The target is a thioredoxin family protein from Chloroflexota.

Target sequence: MALLQVVVAQHCPFCRDAEELARRARTWFPDLNIEILDLEADGAVKPDAVAAVPTFLLDGRVLALGNPRAEDLRRRLARRLAARCRGGGAHATYDPRDRS

Starting nanobody, numbered sequentially along the chain: QVQLQESGGGLVQPGGSLRLSCAASGSTVIFDFMGWYRQAPGKQRELVAAINSGGSTKYADSVKGRFTISRDNAKNTVYLQMNSLKPEDTAVYYCTAYDFGRIAKYWGQGTQVTVSS

Backbone model:
Amino acid sequence: MALLQVVVAQHCPFCRDAEELARRARTWFPDLNIEILDLEADGAVKPDAVAAVPTFLLDGRVLALGNPRAEDLRRRLARRLAARCRGGGAHATYDPRDRS
Amino acid sequence: QVQLQESGGGLVQPGGSLRLSCAASGSTVIFDFMGWYRQAPGKQRELVAAINSGGSTKYADSVKGRFTISRDNAKNTVYLQMNSLKPEDTAVYYCTAYDFGRIAKYWGQGTQVTVSS
Repeated sequence: MALLQVVVAQHCPFCRDAEELARRARTWFPDLNIEILDLEADGAVKPDAVAAVPTFLLDGRVLALGNPRAEDLRRRLARRLAARCRGGGAHATYDPRDRS
Repeated sequence: QVQLQESGGGLVQPGGSLRLSCAASGSTVIFDFMGWYRQAPGKQRELVAAINSGGSTKYADSVKGRFTISRDNAKNTVYLQMNSLKPEDTAVYYCTAYDFGRIAKYWGQGTQVTVSS
């Protein structure tokens, strides 16, 4: 299943809007898994690709920086999810054992 | 050390205007966001306005149309223009800034705004 992560920080005024936008994304794509990654939570690990909050990641790759418009987010998700199905298992998971 | 210094508070009549400034020192980074919170006696601190590094803004419903936030990235300074002030706007106003590189949020010491006849 595809994973949408929203990278946030505590007390970030723009981050609550990002969480709401992610919840709307589930209504568009019911099979989408959603995770809120709070950089200030105990044990949080900042993904290397993330340079700002909020940031949307789909399967570990940046999908959007900041808060996109809802229609833009929906379009980006649709394109990436469709490519995932057509790409014959172009899964964005990282596995260190696959590297020589 | 990052330090935030507010200025521009004071006593003003209802319907009057004030402009708050907050300058950040001790760093040359452009903060991910800067903003203003306020706290009246016996109440919880609440967001007034925020602005991110790209210029997008967010306002509390109670101040929309009356307050305007802006920033000058070259000076690491955020401003709050407060128009049509009401007694309900009386509070200590705190500047805040967020530095993504350090995963750190900073607060100023606060500046008093009092709206009274």

Nothing here has been made or assayed; all structures and binding effects are computed predictions.

In the starting nanobody, F33 in CDR1 rests against the target's C12, P13 and F14. Is substituting F to L at position 33 predicted to impair binding? Yes, and the parent is kept. No reliable pose emerges, so the cause is uncertain, but leucine may cover this patch less well than a flat ring.

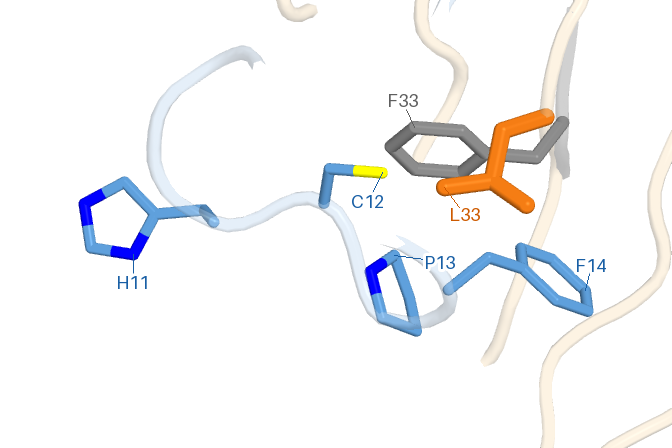
F to L at position 33, overlaid on the parent's pose near target H11, C12, P13 and F14, with the old side chain gray, the new one orange and target residues blue. Dashes in these pictures mark polar contacts in a single prediction; some don't hold up in repeat predictions, and the text doesn't count them.

What is the predicted net effect of F to I at position 100, in CDR3, where the ring touches target L39, K46 and V50 through V53? A large gain, making this candidate the parent. I100 reaches only K46, A51 and A52, so the contacts alone do not explain the gain. Perhaps a compact hydrophobic side chain lets the neighboring loops settle better.

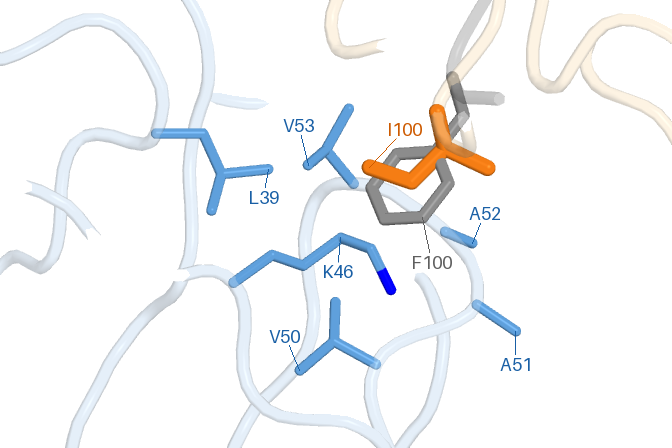
F to I at position 100, with target L39, K46 and V50 through V53.

The nanobody's S56 in CDR2 grazes target F14, while in CDR3 its Y98 lies against A9 and V53 and its I103 against L39 and K46. Is predicted binding lost with S to G at position 56, Y to R at position 98 and I to V at position 103? Yes, it falls sharply, and the parent stays. The pose is unresolved. Putting a charge beside nonpolar A9 and V53 is a plausible cause, though no substitution is isolated.

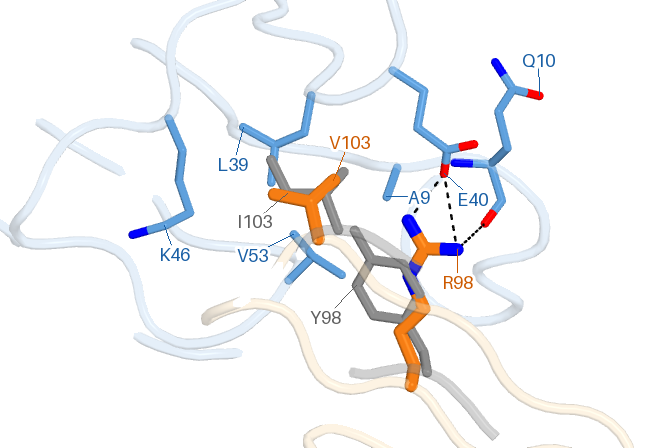
Y to R at position 98 and I to V at position 103, with target A9, Q10, L39, E40, K46 and V53.

In this parent, F33 reaches target V53 as well as C12 through F14, S56 skims F14, and Y98 meets A9 and V53. Do F to L at position 33, S to L at position 56 and Y to G at position 98 impair modelled binding? Yes, severely, so none is retained. There is no dependable pose, but removing both rings probably strips away much of the nonpolar packing.

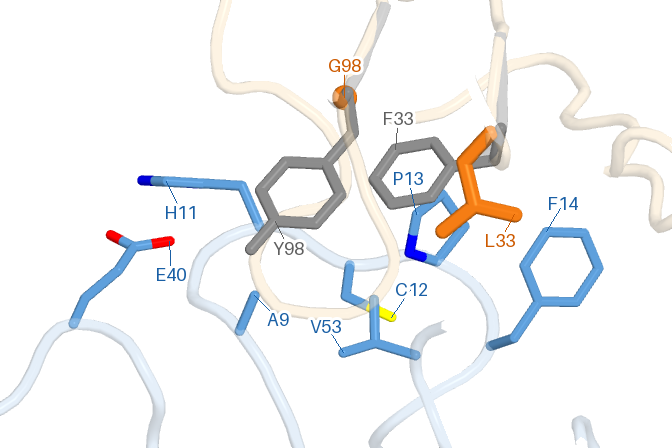
F to L at position 33 and Y to G at position 98, overlaid on the parent's pose near target A9, H11 through F14, E40 and V53.

The nanobody's K58 in CDR2 lies along target P13 and F14, hydrogen-bonds to the P13 backbone and forms a salt bridge with D17. What net effect is expected from K to H at position 58? A large loss, leaving the parent in place. The complex cannot be modelled with confidence. Histidine is shorter and mostly uncharged, so it probably cannot replace lysine's pairing with D17.

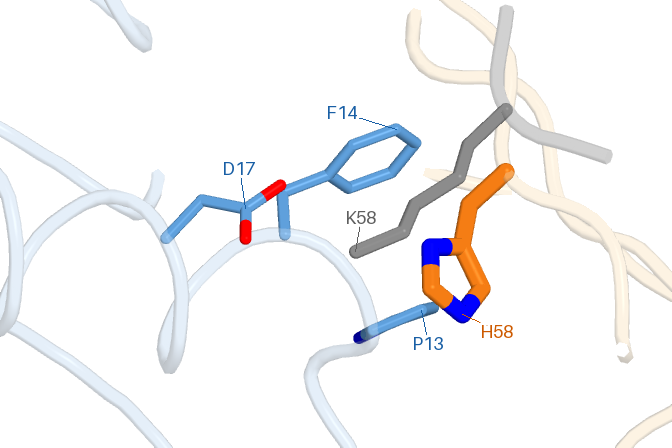
K to H at position 58, with target P13, F14 and D17.

D32 in CDR1 touches target A52 and hydrogen-bonds to the V53 backbone, F33 covers C12 through F14 and V53, and I100 meets K46, A51 and A52. Is computed binding lost with D to E at position 32, F to Y at position 33 and I to Y at position 100? Yes, heavily, and the candidate is dropped. No clear pose results. Every substitution adds bulk, which suggests crowding without singling out a position.

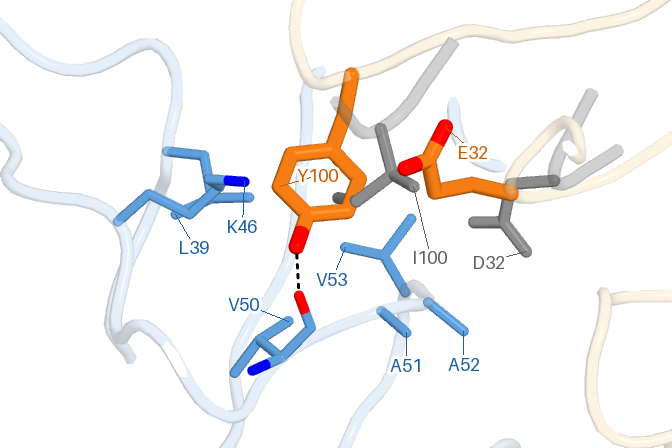
I to Y at position 100 and D to E at position 32, with target L39, K46 and V50 through V53.

The parent has F33 on the target's C12 through F14 patch, K58 paired with D17, and K105 in CDR3 hydrogen-bonded to the Q10 and H11 backbone. Do F to I at position 33, K to N at position 58 and K to Y at position 105 impair predicted binding? Yes, greatly, and the parent stands. No trustworthy pose is found. Losing the charge at 58 may contribute, as the histidine candidate suggests.

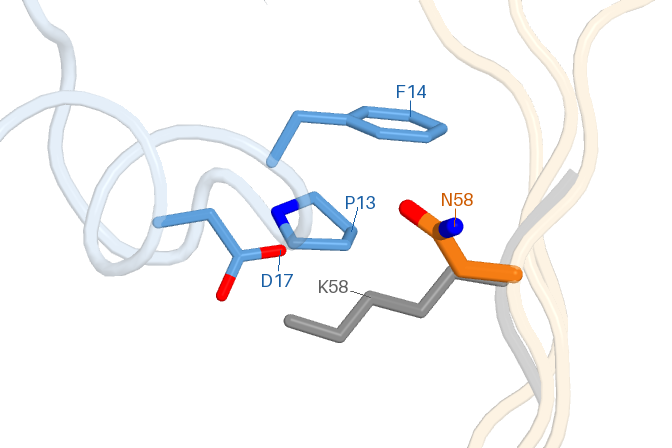
K to N at position 58, overlaid on the parent's pose near target P13, F14 and D17.

What is the modelled net effect of F to I at position 33 alone, replacing the ring that touches target C12, P13, F14 and V53? A loss, so F33 stays. I33 keeps C12 through F14 but falls short of V53, which may matter in this parent. The milder decline implies that the previous candidate's lysine substitutions added to its loss.

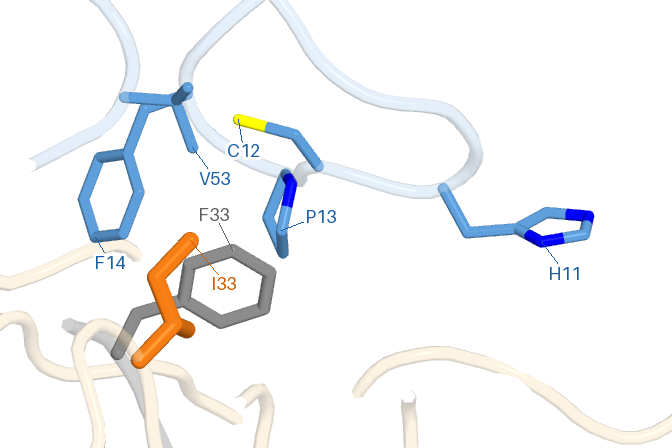
F to I at position 33, with target H11 through F14 and V53.

F33 spans target C12 through F14 and V53, I51 in CDR2 only brushes F14, and I100 sits against K46, A51 and A52. Is predicted binding lost with F to Y at position 33, I to P at position 51 and I to K at position 100? Yes, by a wide margin, and all are discarded. The pose is undetermined. Proline could distort the nanobody's strand, lysine could repel target K46, and tyrosine's hydroxyl may fit poorly, but these effects cannot be separated.

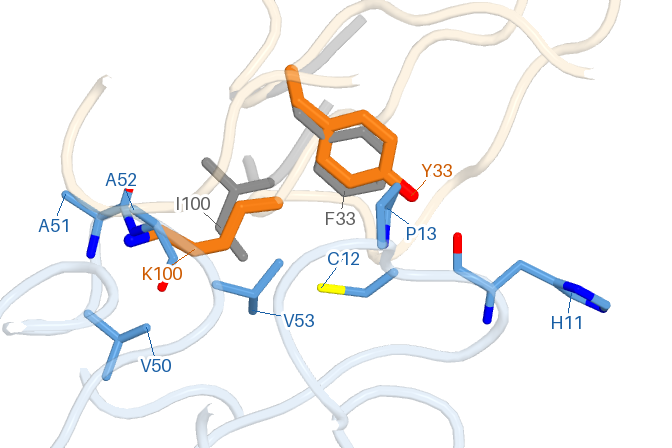
I to K at position 100 and F to Y at position 33, overlaid on the parent's pose near target H11 through P13 and V50 through V53.

The nanobody's D32 contacts target A52 and the V53 backbone, I103 touches L39 and K46, and K105 bonds to the Q10 and H11 backbone. Do D to N at position 32, I to V at position 103 and K to T at position 105 impair computed binding? No, they improve it, and this becomes the parent. N32 keeps aspartate's contacts and adds packing on V53, while V103 still meets L39 and K46. T105 hydrogen-bonds to E40 instead, and framework W107 now touches H11. Shorter CDR3 side chains may permit a closer fit, though the credit belongs to the set.

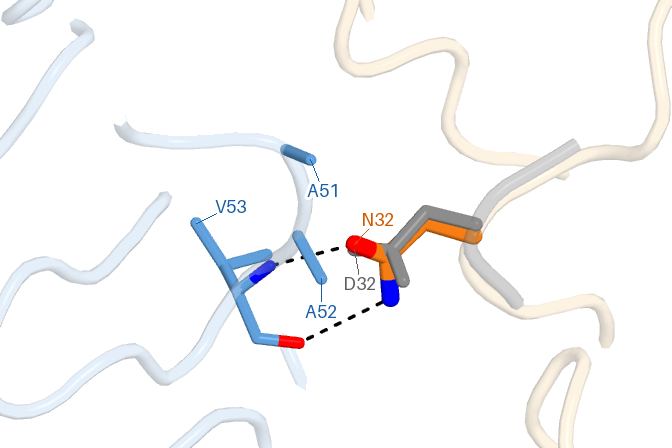
D to N at position 32, with target A51, A52 and V53.

What net effect is predicted for N to M at position 32, where asparagine rests on target A52 and V53 and bonds to the V53 backbone? A large loss, so N32 remains. M32 touches only A52, and neighboring F33 trades target F14 for H11. Methionine's side chain cannot supply a comparable hydrogen bond, and its length may displace the loop.

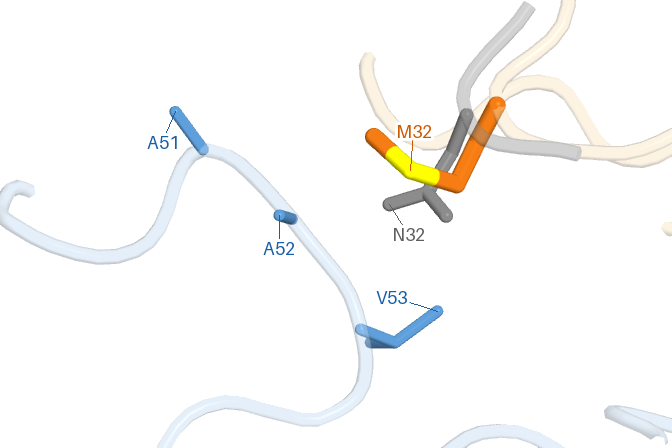
N to M at position 32, with target A51, A52 and V53.

Is modelled binding lost with S to R at position 56, where serine just grazes target F14? No, it is essentially preserved, and the parent is kept. R56 makes only glancing contact with F14 and N67, suggesting that it sits at the rim, with room to spare.

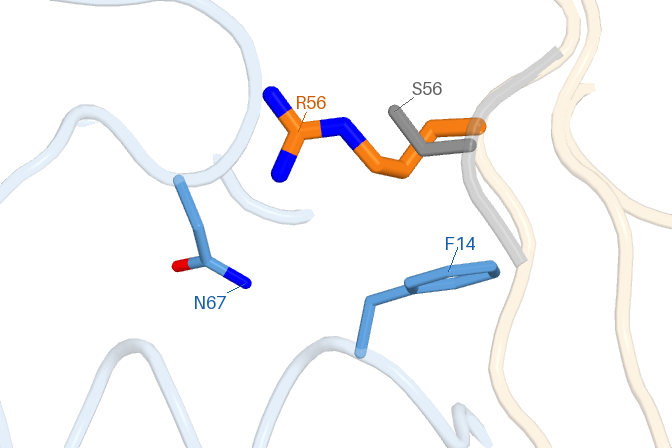
S to R at position 56, with target F14 and N67.

Does N to D at position 32, reverting the residue that meets target A52, V53 and the V53 backbone, impair predicted binding? No, it is left about the same, and N32 is retained. D32 gives up packing on V53 but keeps A52 and the hydrogen bond. The earlier combined gain therefore probably came from position 103, position 105 or both.

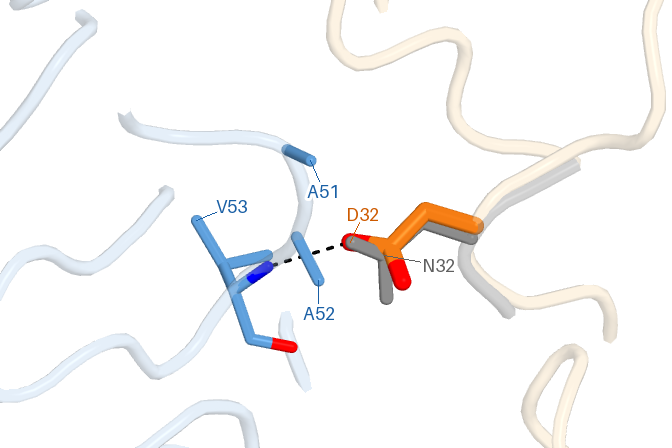
N to D at position 32, with target A51, A52 and V53.

What is the computed net effect of F to I at position 33 in the current parent, whose ring still touches target C12 through F14 and V53? Little or none, and the parent stays. I33 again misses V53, and the hydrogen bonds from framework Y37 to target H11 and from T105 to target E40 disappear. The contacts do not explain why the substitution is now tolerated; its cost evidently depends on the surrounding sequence.

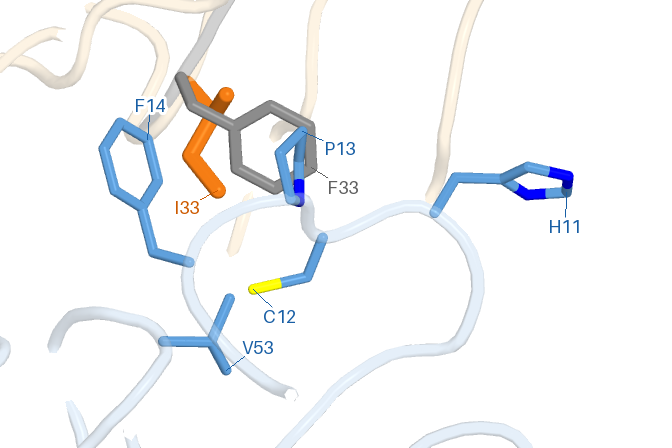
F to I at position 33, with target H11 through F14 and V53.

Is predicted binding lost with Y to H at position 98, where tyrosine lies against target A9 and V53? Yes, it declines, so Y98 is kept. H98 touches only A9, and T105 loses its bond to target E40, although F33 gains H11 and K58 bonds to the P13 backbone. A smaller, more polar ring seems less suited to this nonpolar spot.

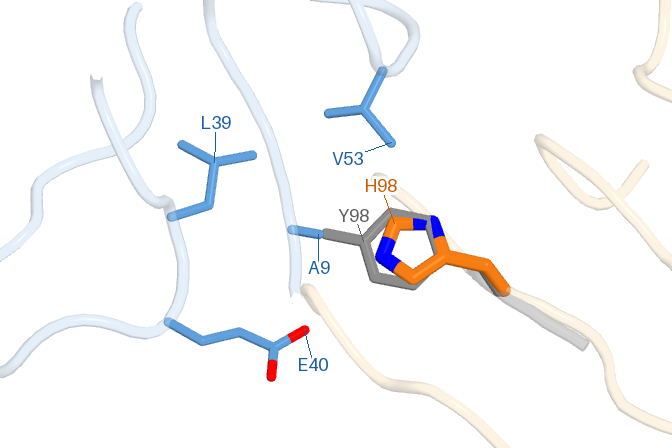
Y to H at position 98, with target A9, L39, E40 and V53.

Does S to Y at position 56, where serine skims target F14, impair modelled binding? No, it stays roughly level, and the parent carries on. Even tyrosine hardly reaches F14, again suggesting a peripheral position.

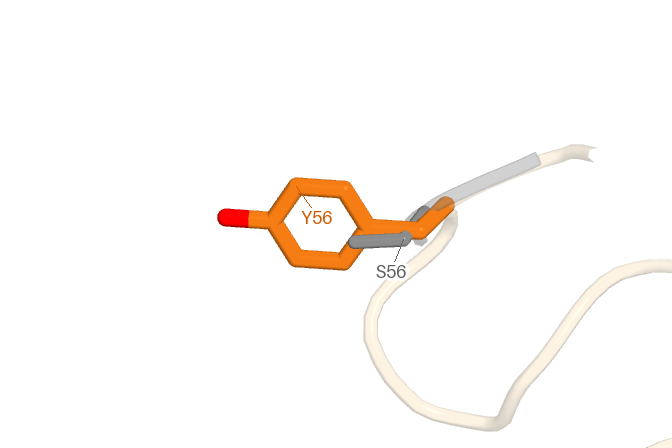
S to Y at position 56, with no target residue close enough to be drawn.

In the parent, N32 holds target A52 and V53, S56 brushes F14, and T105 hydrogen-bonds to E40. What net effect is expected from N to H at position 32, S to N at position 56 and T to K at position 105? A large loss, and none is adopted. No convincing pose forms. Since position 56 has been permissive, the other substitutions are likelier causes.

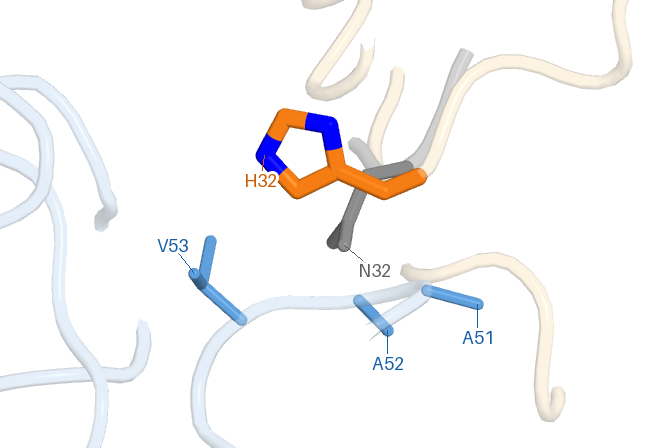
N to H at position 32, with target A51, A52 and V53.

Is computed binding lost with N to H at position 32 alone, replacing the amide that meets target A52 and V53 and bonds to the V53 backbone? Yes, it declines, and N32 stays. H32 keeps all those contacts, so they offer no explanation, though its ring may fit awkwardly. The loss is smaller than in the combination, hinting that restoring K105 also costs something.

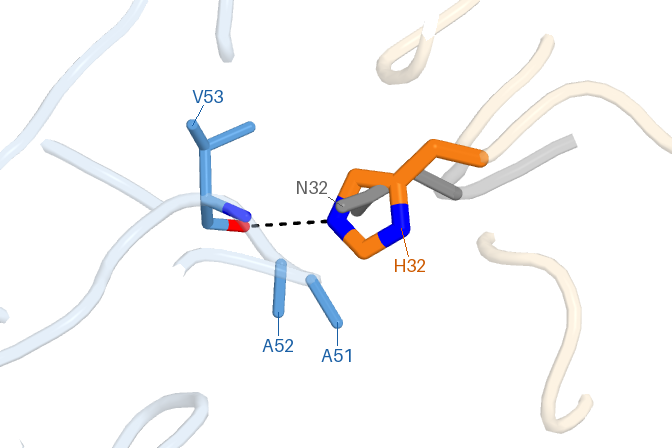
N to H at position 32, with target A51, A52 and V53.

Does Y to F at position 98, whose ring sits against target A9 and V53, impair predicted binding? No, it improves binding, and the candidate becomes the parent. F98 retains both contacts, and F33 gains target H11, although that also happened in weaker candidates. Together with the histidine result, this suggests that the site prefers a full-sized ring with no polar group to bury.

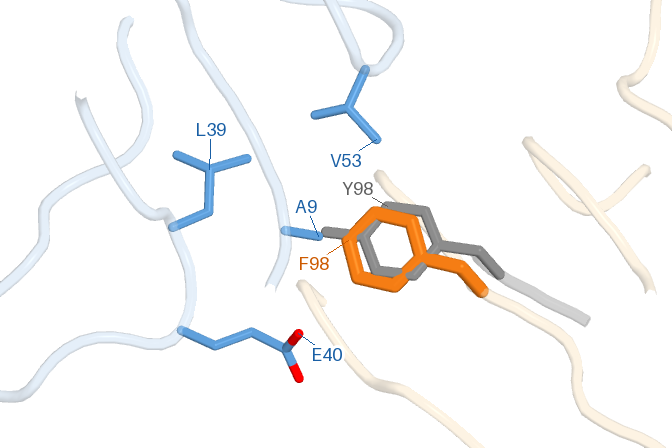
Y to F at position 98, with target A9, L39, E40 and V53.

This last candidate is the best overall, carrying N32, F98, I100, V103 and T105. It is predicted to bind far better than the starting nanobody, with moderate confidence in the modelled interface.

Final sequence: QVQLQESGGGLVQPGGSLRLSCAASGSTVIFNFMGWYRQAPGKQRELVAAINSGGSTKYADSVKGRFTISRDNAKNTVYLQMNSLKPEDTAVYYCTAFDIGRVATYWGQGTQVTVSS

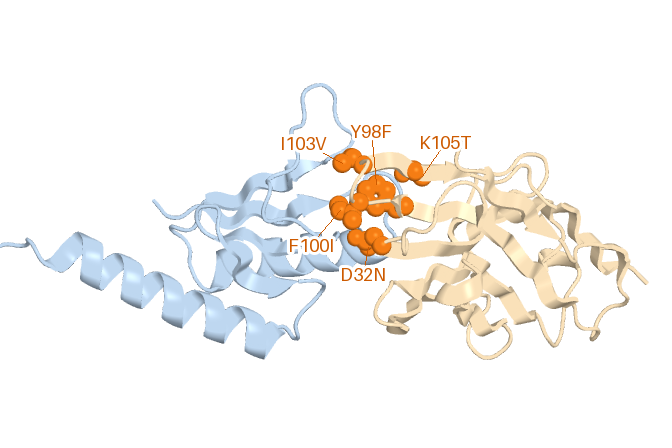
The whole final complex, with the target pale blue, the nanobody pale orange and the side chains that differ from the start shown as orange spheres.

The predictions favor a binder that covers the target's H11 through F14 stretch with F33, supported by Y37, L47, A50, N52 and W107, and keeps lysine at 58 to pair with target D17. Isoleucine at 33 is tolerated only in some surroundings. Position 32 is best filled by a short polar side chain, asparagine or aspartate, with a hydrogen bond to the target's V53 backbone. In CDR3, the predictions favor phenylalanine at 98 against target A9 and V53, and compact, hydrophobic isoleucine at 100 against K46, A51 and A52. They also favor V103 and T105 taken together, facing target L39, K46 and E40. Position 56 accepts large side chains without benefit. The substitutions to avoid are methionine or histidine at 32, leucine at 33, histidine at 58 or 98, and a return to phenylalanine at 100.